# Tuning a minibinder against a ribosomal subunit interface protein

The target is the ribosomal subunit interface protein from Gemmataceae.

Target sequence: MIFQVRTDNHIKNSAELGESIRATVEASIAPRFGDRLRRVEVYLEDMNAEKGGIDTRCSIEVHLAGRPAVAAHDDASDVDTAVDGAIEKVMRVLEHQLGKQEGRAGHTSAAGDEGL

Starting binder sequence: SEERRLLLRMAVYEKLGELVMAVDDGEISVDKLSDAAVLYELMDDAEDNEKLIEAFADFLKNLLENNPNITKEEIIQAVIAFYLKWKQQ

Folding the sequences together gives this model.
Amino acid sequence: MIFQVRTDNHIKNSAELGESIRATVEASIAPRFGDRLRRVEVYLEDMNAEKGGIDTRCSIEVHLAGRPAVAAHDDASDVDTAVDGAIEKVMRVLEHQLGKQEGRAGHTSAAGDEGL
Amino acid sequence: SEERRLLLRMAVYEKLGELVMAVDDGEISVDKLSDAAVLYELMDDAEDNEKLIEAFADFLKNLLENNPNITKEEIIQAVIAFYLKWKQQ
Repeated sequence: MIFQVRTDNHIKNSAELGESIRATVEASIAPRFGDRLRRVEVYLEDMNAEKGGIDTRCSIEVHLAGRPAVAAHDDASDVDTAVDGAIEKVMRVLEHQLGKQEGRAGHTSAAGDEGL
Repeated sequence: SEERRLLLRMAVYEKLGELVMAVDDGEISVDKLSDAAVLYELMDDAEDNEKLIEAFADFLKNLLENNPNITKEEIIQAVIAFYLKWKQQ
């Protein structure tokens, strides 16, 4: 899997942050989509630097082998919550796409149901 | 910039995914049965095509700015027309 995290100028992009997000992505997505997972791109931005409220946006793009890339975003008051929300949303899209494919319509997948 | 291109690509994929799910889930009329196939083809073609991503993003921005009350069904039809025209190039 290729994994990247990028941030705007208001969020410190440390190695510790990158590894924490990678671990969360792997724990959330790999159990269901395992060896299909080719690339994950994460972008973090501060949506409201001037206001007292803290709005962090996490945008995530996921590319499964043999399928188009999908993306989603979520906004939250902190980075960890925004990351979790974006992952949940993109997982919904991925599960929807696999449900359509495993319904025997066309087939670009291998035989049988290897994931969920 | 590379950052701008990444954010643009993510926004495009997110929007296309929303449109496909709306068609697949029956939120849009069944007489549009080929619409999902065209949207999936656009998503697949966009994966390796930065020119298509940029053209689609510009198209969508102009569409929404010029039509503030546009419906999801109208957006889907405009997107399909855009992509079918794009393929003729």

Nothing here is measured in a lab: every structure and outcome is a computational prediction.

## The first helix and the target's strands

The binder's Leu7 rests against Tyr43 on a target strand. Does L7Y tighten or loosen the modelled complex? It loosens it, so the starting design remains the current lead. The variant has no reliable pose, but an aromatic ring may be too bulky here.

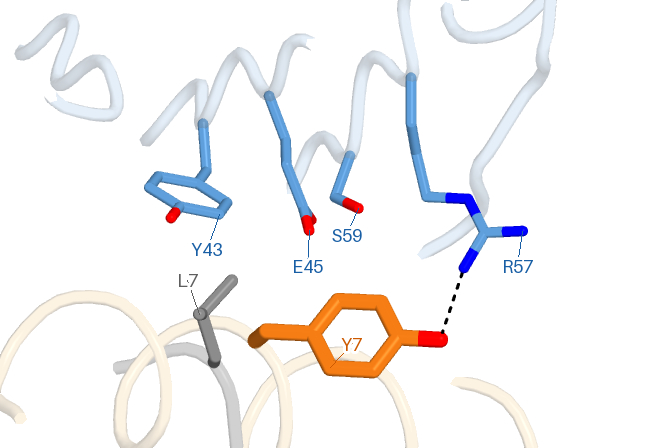
L7Y, with the old side chain in gray, the new one in orange, and target residues Tyr43, Glu45, Arg57 and Ser59 in blue. Only one of the repeated predictions is pictured each time, with dashes for its possible hydrogen bonds; the text counts only contacts that most of the models share.

The binder's Glu14 lies along the target's Ala71, Ala72 and His73, hydrogen bonding to the histidine's backbone and side chain. Is E14L predicted to give a better, worse or equivalent binder? A far worse one. The model cannot place it with confidence, perhaps because leucine's side chain cannot form those bonds.

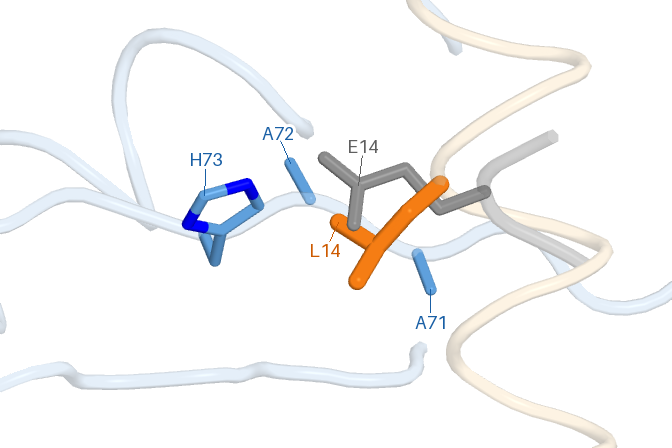
E14L beside the target's Ala71, Ala72 and His73.

## The target's loop and neighboring strands

On the binder's second helix, Glu47 touches and hydrogen bonds to the target's His63. What does E47I do to predicted recognition? Recognition improves, and this becomes the current lead. Ile47 gives up the hydrogen bond and settles against the target's Pro68, whose nonpolar ring probably suits a hydrocarbon neighbor.

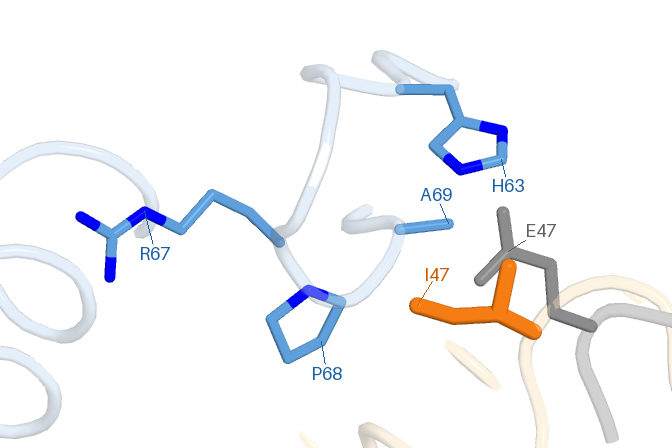
E47I with the target's His63, Arg67, Pro68 and Ala69.

Early in the first helix, the binder's Glu3 leans on the target's Tyr43. Will E3Q let the binder engage more strongly? No, the predicted strength is about the same, and Glu3 stays. Glutamine adds a hydrogen bond to Tyr43, while the binder's Asp24 slips off the target's His96, so the changes may cancel.

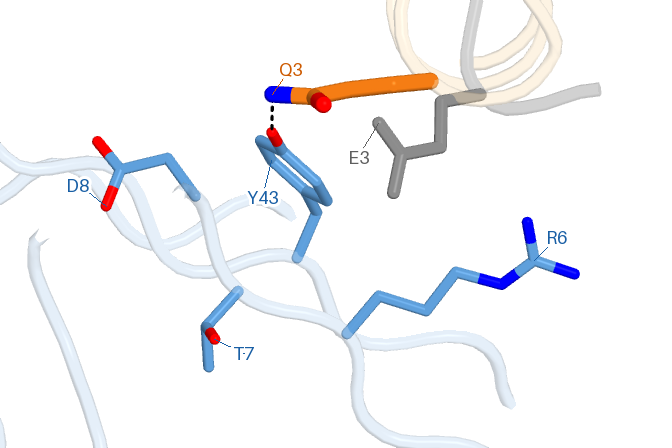
E3Q near the target's Arg6, Thr7, Asp8 and Tyr43.

The next step, E14H, replaces the glutamate bonded to the target's His73. Is it beneficial in the model? No, it is highly detrimental, and no trustworthy pose emerges. Histidine can hydrogen bond, but presumably lacks the reach or negative charge this site favors.

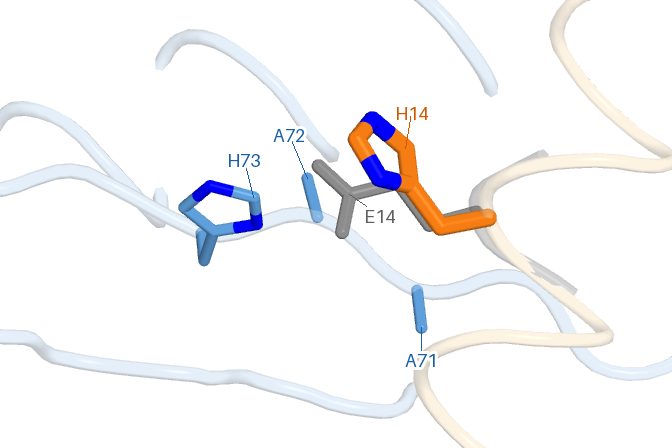
E14H opposite target residues Ala71, Ala72 and His73.

The binder's Asp44, on the second helix, only grazes the target's Pro68. Is predicted binding impaired by D44I? No, it is preserved, though without a gain the substitution is left behind. Isoleucine makes fuller contact with Pro68, which suggests that extra nonpolar contact there is not automatically useful.

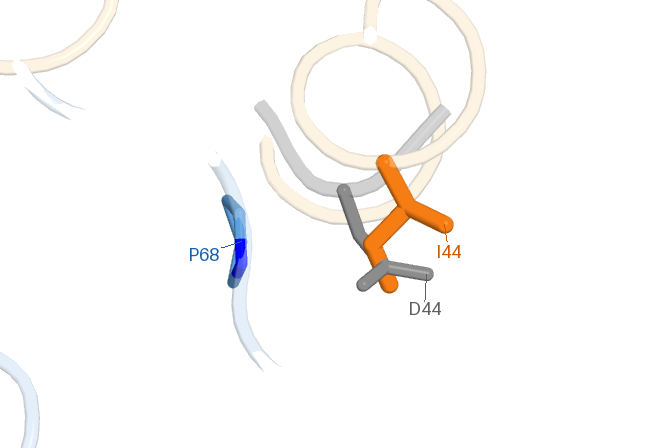
D44I next to the target's Pro68.

E14S shortens the binder side chain that spans the target's Ala71 to His73. Does the computed complex tighten or loosen? It loosens greatly. Ser14 touches only Ala71, and its hydroxyl probably cannot reach His73.

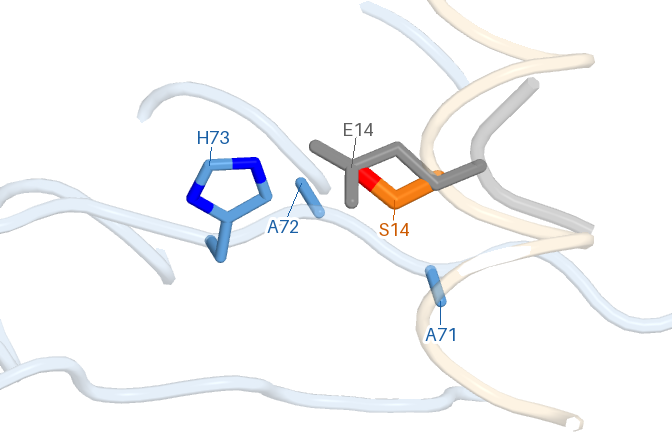
E14S alongside the target's Ala71, Ala72 and His73.

E14M puts a long, flexible side chain in place of that same glutamate, the partner of the target's His73. Better, worse or equivalent? The prediction is far worse, with an uncertain pose. Length without a carboxylate appears to be insufficient.

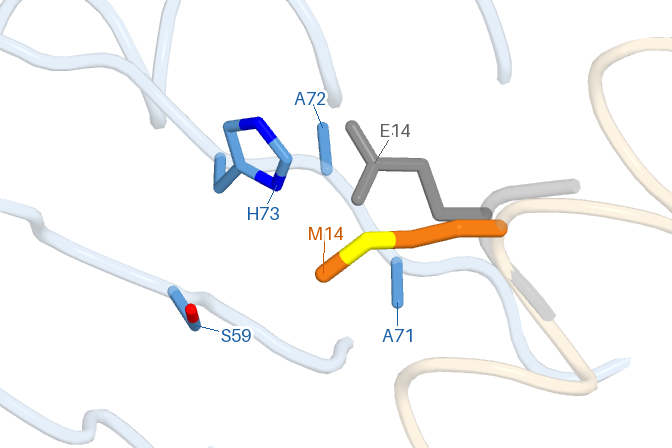
E14M with target residues Ser59, Ala71, Ala72 and His73.

## The target's helix and the binder's periphery

Tyr40, on the binder's second helix, brushes Lys100 on the target's helix. How does Y40E affect modelled recognition? Recognition suffers. Although glutamate could pair with lysine, Glu40 finds no lasting partner on the target, and the lost ring may have helped support this part of the binder.

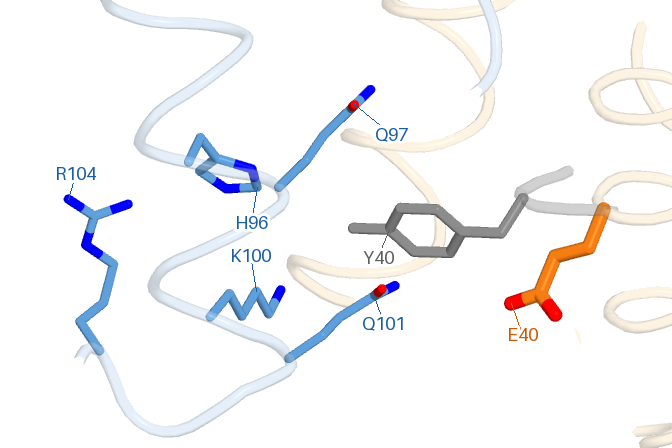
Y40E and the target's His96, Gln97, Lys100, Gln101 and Arg104.

Val20, on the binder's first helix, has no consistent contact with the target. Will V20S strengthen engagement? Yes, the model favors it, and it joins E47I in the current lead. Ser20 just reaches the target's Gln97, and the binder's Asp24 gains a hydrogen bond to the target's His96. A small polar residue may suit these polar surroundings, though such modest contacts leave the cause uncertain.

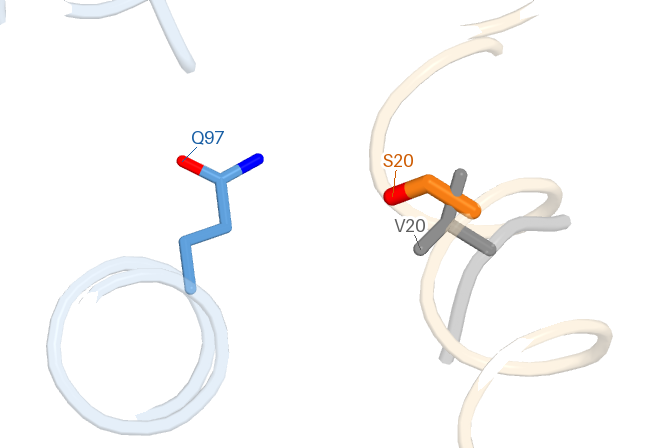
V20S near the target's Gln97.

The binder's Lys61 sits on the third helix, clear of the target. Can K61Y be regarded as beneficial? No, it is predicted to be very harmful. Tyr61 also stays out of contact, and the binder's Asp24 loses its hydrogen bond to the target's His96. The contacts do not explain so large a drop.

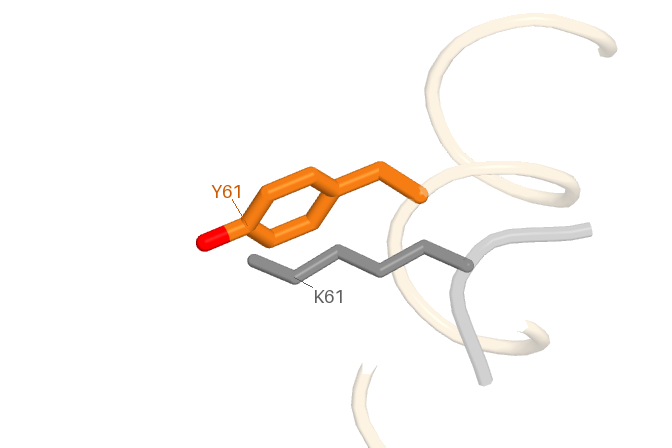
K61Y, with no target residue close enough to draw.

## Across the loop, strands and helix

Met43, on the binder's second helix, presses against the target's Pro68. Does M43F impair predicted binding? Yes, severely. Phe43 only skims Pro68, the binder's Ile47 trades a contact with the target's His63 for one with Arg67, and the binder's Asp24 loses its hydrogen bond. A rigid ring probably fits poorly where methionine can bend.

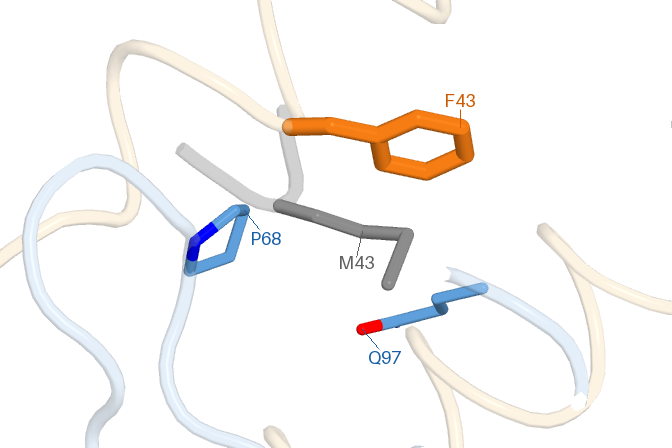
M43F beside the target's Pro68 and Gln97.

E14Y brings an aromatic ring to the position where glutamate bonds to the target's His73. Is the modelled complex tighter or looser? Much looser. Tyr14 touches His73 but loses the hydrogen bonds and the alanine contacts. Together with the other replacements, this suggests that the site depends on a precisely placed carboxylate.

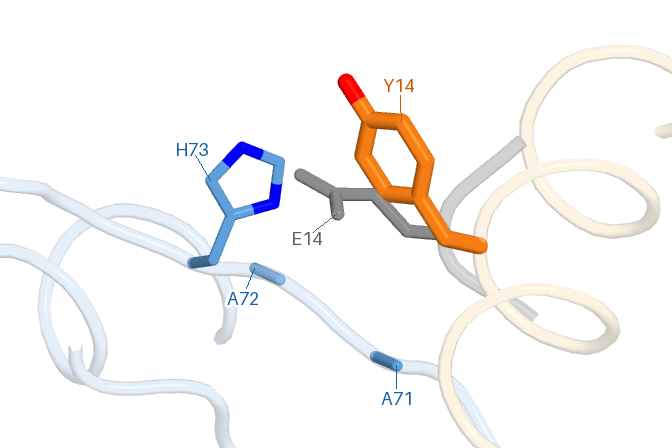
E14Y facing the target's Ala71, Ala72 and His73.

M43L swaps the methionine on the target's Pro68 for a nonpolar residue of similar size. Does the model rate it better, worse or equivalent? Far worse. Leu43 still meets Pro68, but contacts shift elsewhere: the binder's Asp24 bonds to the target's Lys100 instead of His96, its Ile47 leaves the target's His63, and its Asp48 loses a salt bridge to the target's Arg39. As with phenylalanine, the likely problem is losing methionine's slender, unbranched shape.

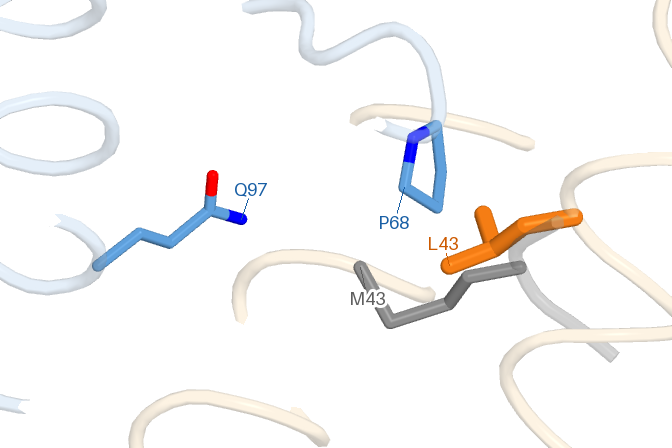
M43L with target residues Pro68 and Gln97.

The binder's Asp25, at the end of the first helix, makes glancing contact with the target's His96. What does D25N mean for recognition? It looks essentially the same in the model, and Asp25 stays. Asparagine touches His96 just as lightly, so the charge seems to matter little.

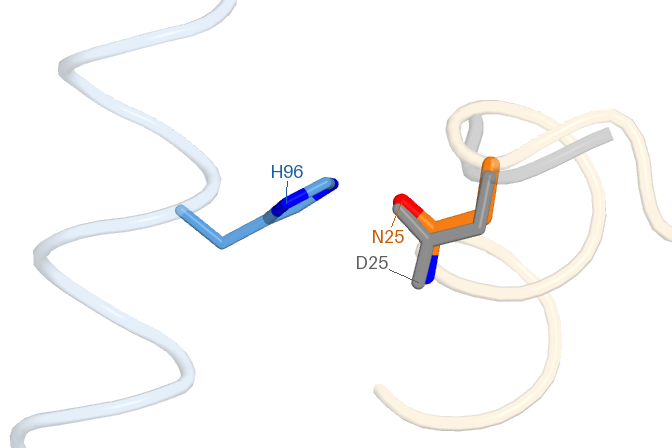
D25N near the target's His96.

L7W enlarges the binder residue lying against the target's Tyr43. Is it expected to engage more strongly? No, less strongly. Trp7 keeps that contact and hydrogen bonds to the target's Glu45, but the binder's Leu6 shifts from the target's Glu41 to Arg6, and the binder's Arg9 and Asp24 each lose an interaction. Bulk may be unsettling the helix, which would also fit the tyrosine result.

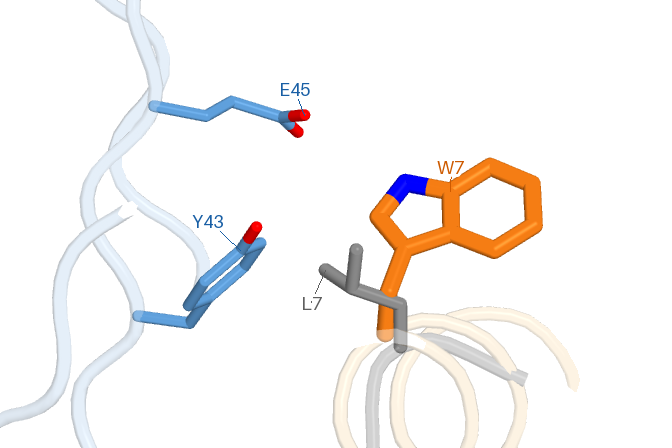
L7W beside the target's Tyr43 and Glu45.

The binder's Asp24 touches the target's His96 and Lys100 and hydrogen bonds to the histidine. Is D24Y beneficial? No, it is computed to be inconsequential and is not kept. Tyr24 retains only the Lys100 contact, with small shifts elsewhere. The His96 bond thus appears dispensable, making it a doubtful explanation for earlier gains and losses.

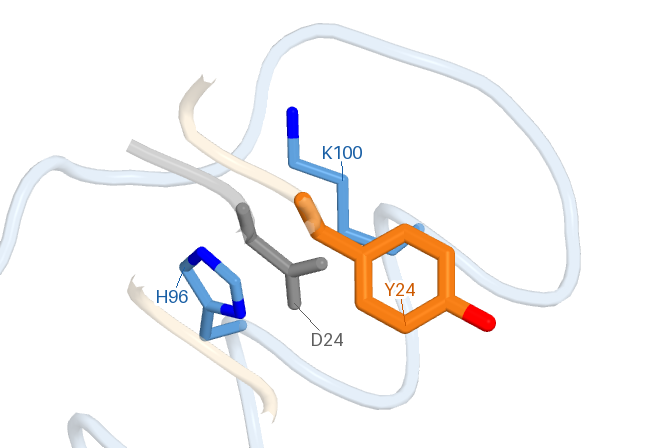
D24Y with the target's His96 and Lys100.

Midway along the first helix, the binder's Tyr13 covers the target's Glu61, Ala69 and Val70. Is modelled binding impaired by Y13N? Yes, badly. Asn13 hydrogen bonds to Glu61 and still touches Ala69, but leaves Val70, and the binder's Ile47 and Asp48 lose contacts too. A new polar bond apparently cannot replace the ring's broad surface.

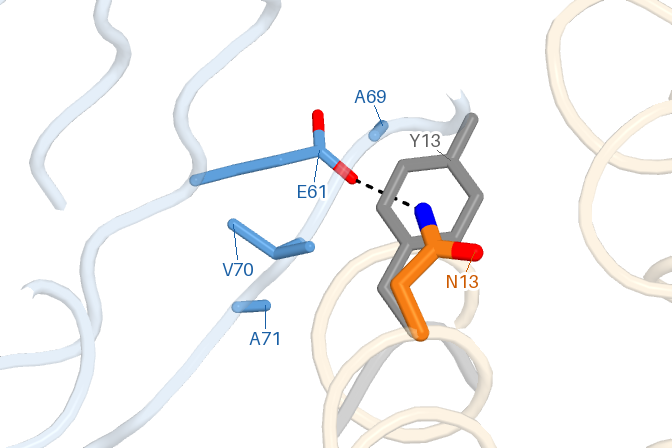
Y13N against the target's Glu61, Ala69, Val70 and Ala71.

Ile53, on the binder's third helix, makes no stable contact with the target. Does I53A tighten or loosen the predicted complex? It tightens it greatly, and the substitution is kept. Ala53 nestles against the target's Arg67 and Pro68. The binder's Asp24 and Asp44 gain salt bridges to the target's Lys100, and its Tyr40 hydrogen bonds to the same lysine. Meanwhile, its Ile47 leaves the target's His63 and Pro68, and its Asp48 parts from the target's Arg39. The smaller side chain probably makes room for the target's loop and lets the binder reseat.

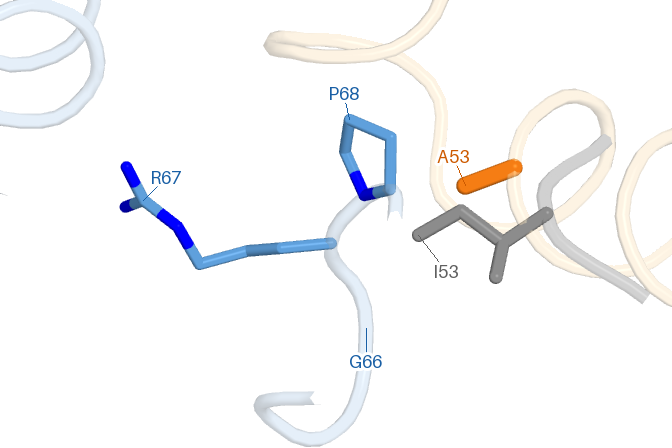
I53A, with the old binder laid onto the new pose, beside the target's Gly66, Arg67 and Pro68.

## The whole interface

The best design carries V20S, E47I and I53A. It is predicted to bind far better than the starting design, with a confidently modelled interface.

Final binder sequence: SEERRLLLRMAVYEKLGELSMAVDDGEISVDKLSDAAVLYELMDDAIDNEKLAEAFADFLKNLLENNPNITKEEIIQAVIAFYLKWKQQ

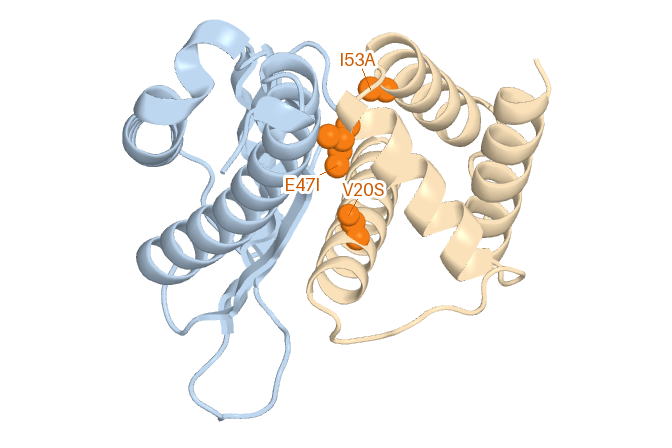
The final complex, with the target in pale blue, the binder in pale orange, and side chains that differ from the start as orange spheres.

The predictions favor a binder that lays a helix across the target's strands. The clearest preferences on that helix are a glutamate at position 14, bonded to the backbone and side chain of the target's His73, and a broad ring at 13 over the target's Glu61, Ala69 and Val70. At binder position 7, leucine does better than larger aromatics. The binder's Glu2, Arg9, Met10 and Met21 also make contacts, but their importance is untested.

Around the target's Pro68, shape appears to count most: the model prefers a flexible methionine at binder position 43 and a small alanine at 53. Isoleucine outperforms glutamate at 47, although that comparison precedes its move to the target's Gln97 and Gln101. Along the target's helix, the favored design offers a small polar Ser20, along with Asp24, Tyr40, Asp44 and Asp48 as partners for the target's Lys100 and Arg104.

The predictions argue against replacing the binder's Glu14, shrinking its Tyr13, branching or stiffening its Met43, putting glutamate at 40, or adding aromatic bulk at 7 or 61. They also show little reward for an added hydrogen bond when the surrounding fit is disturbed.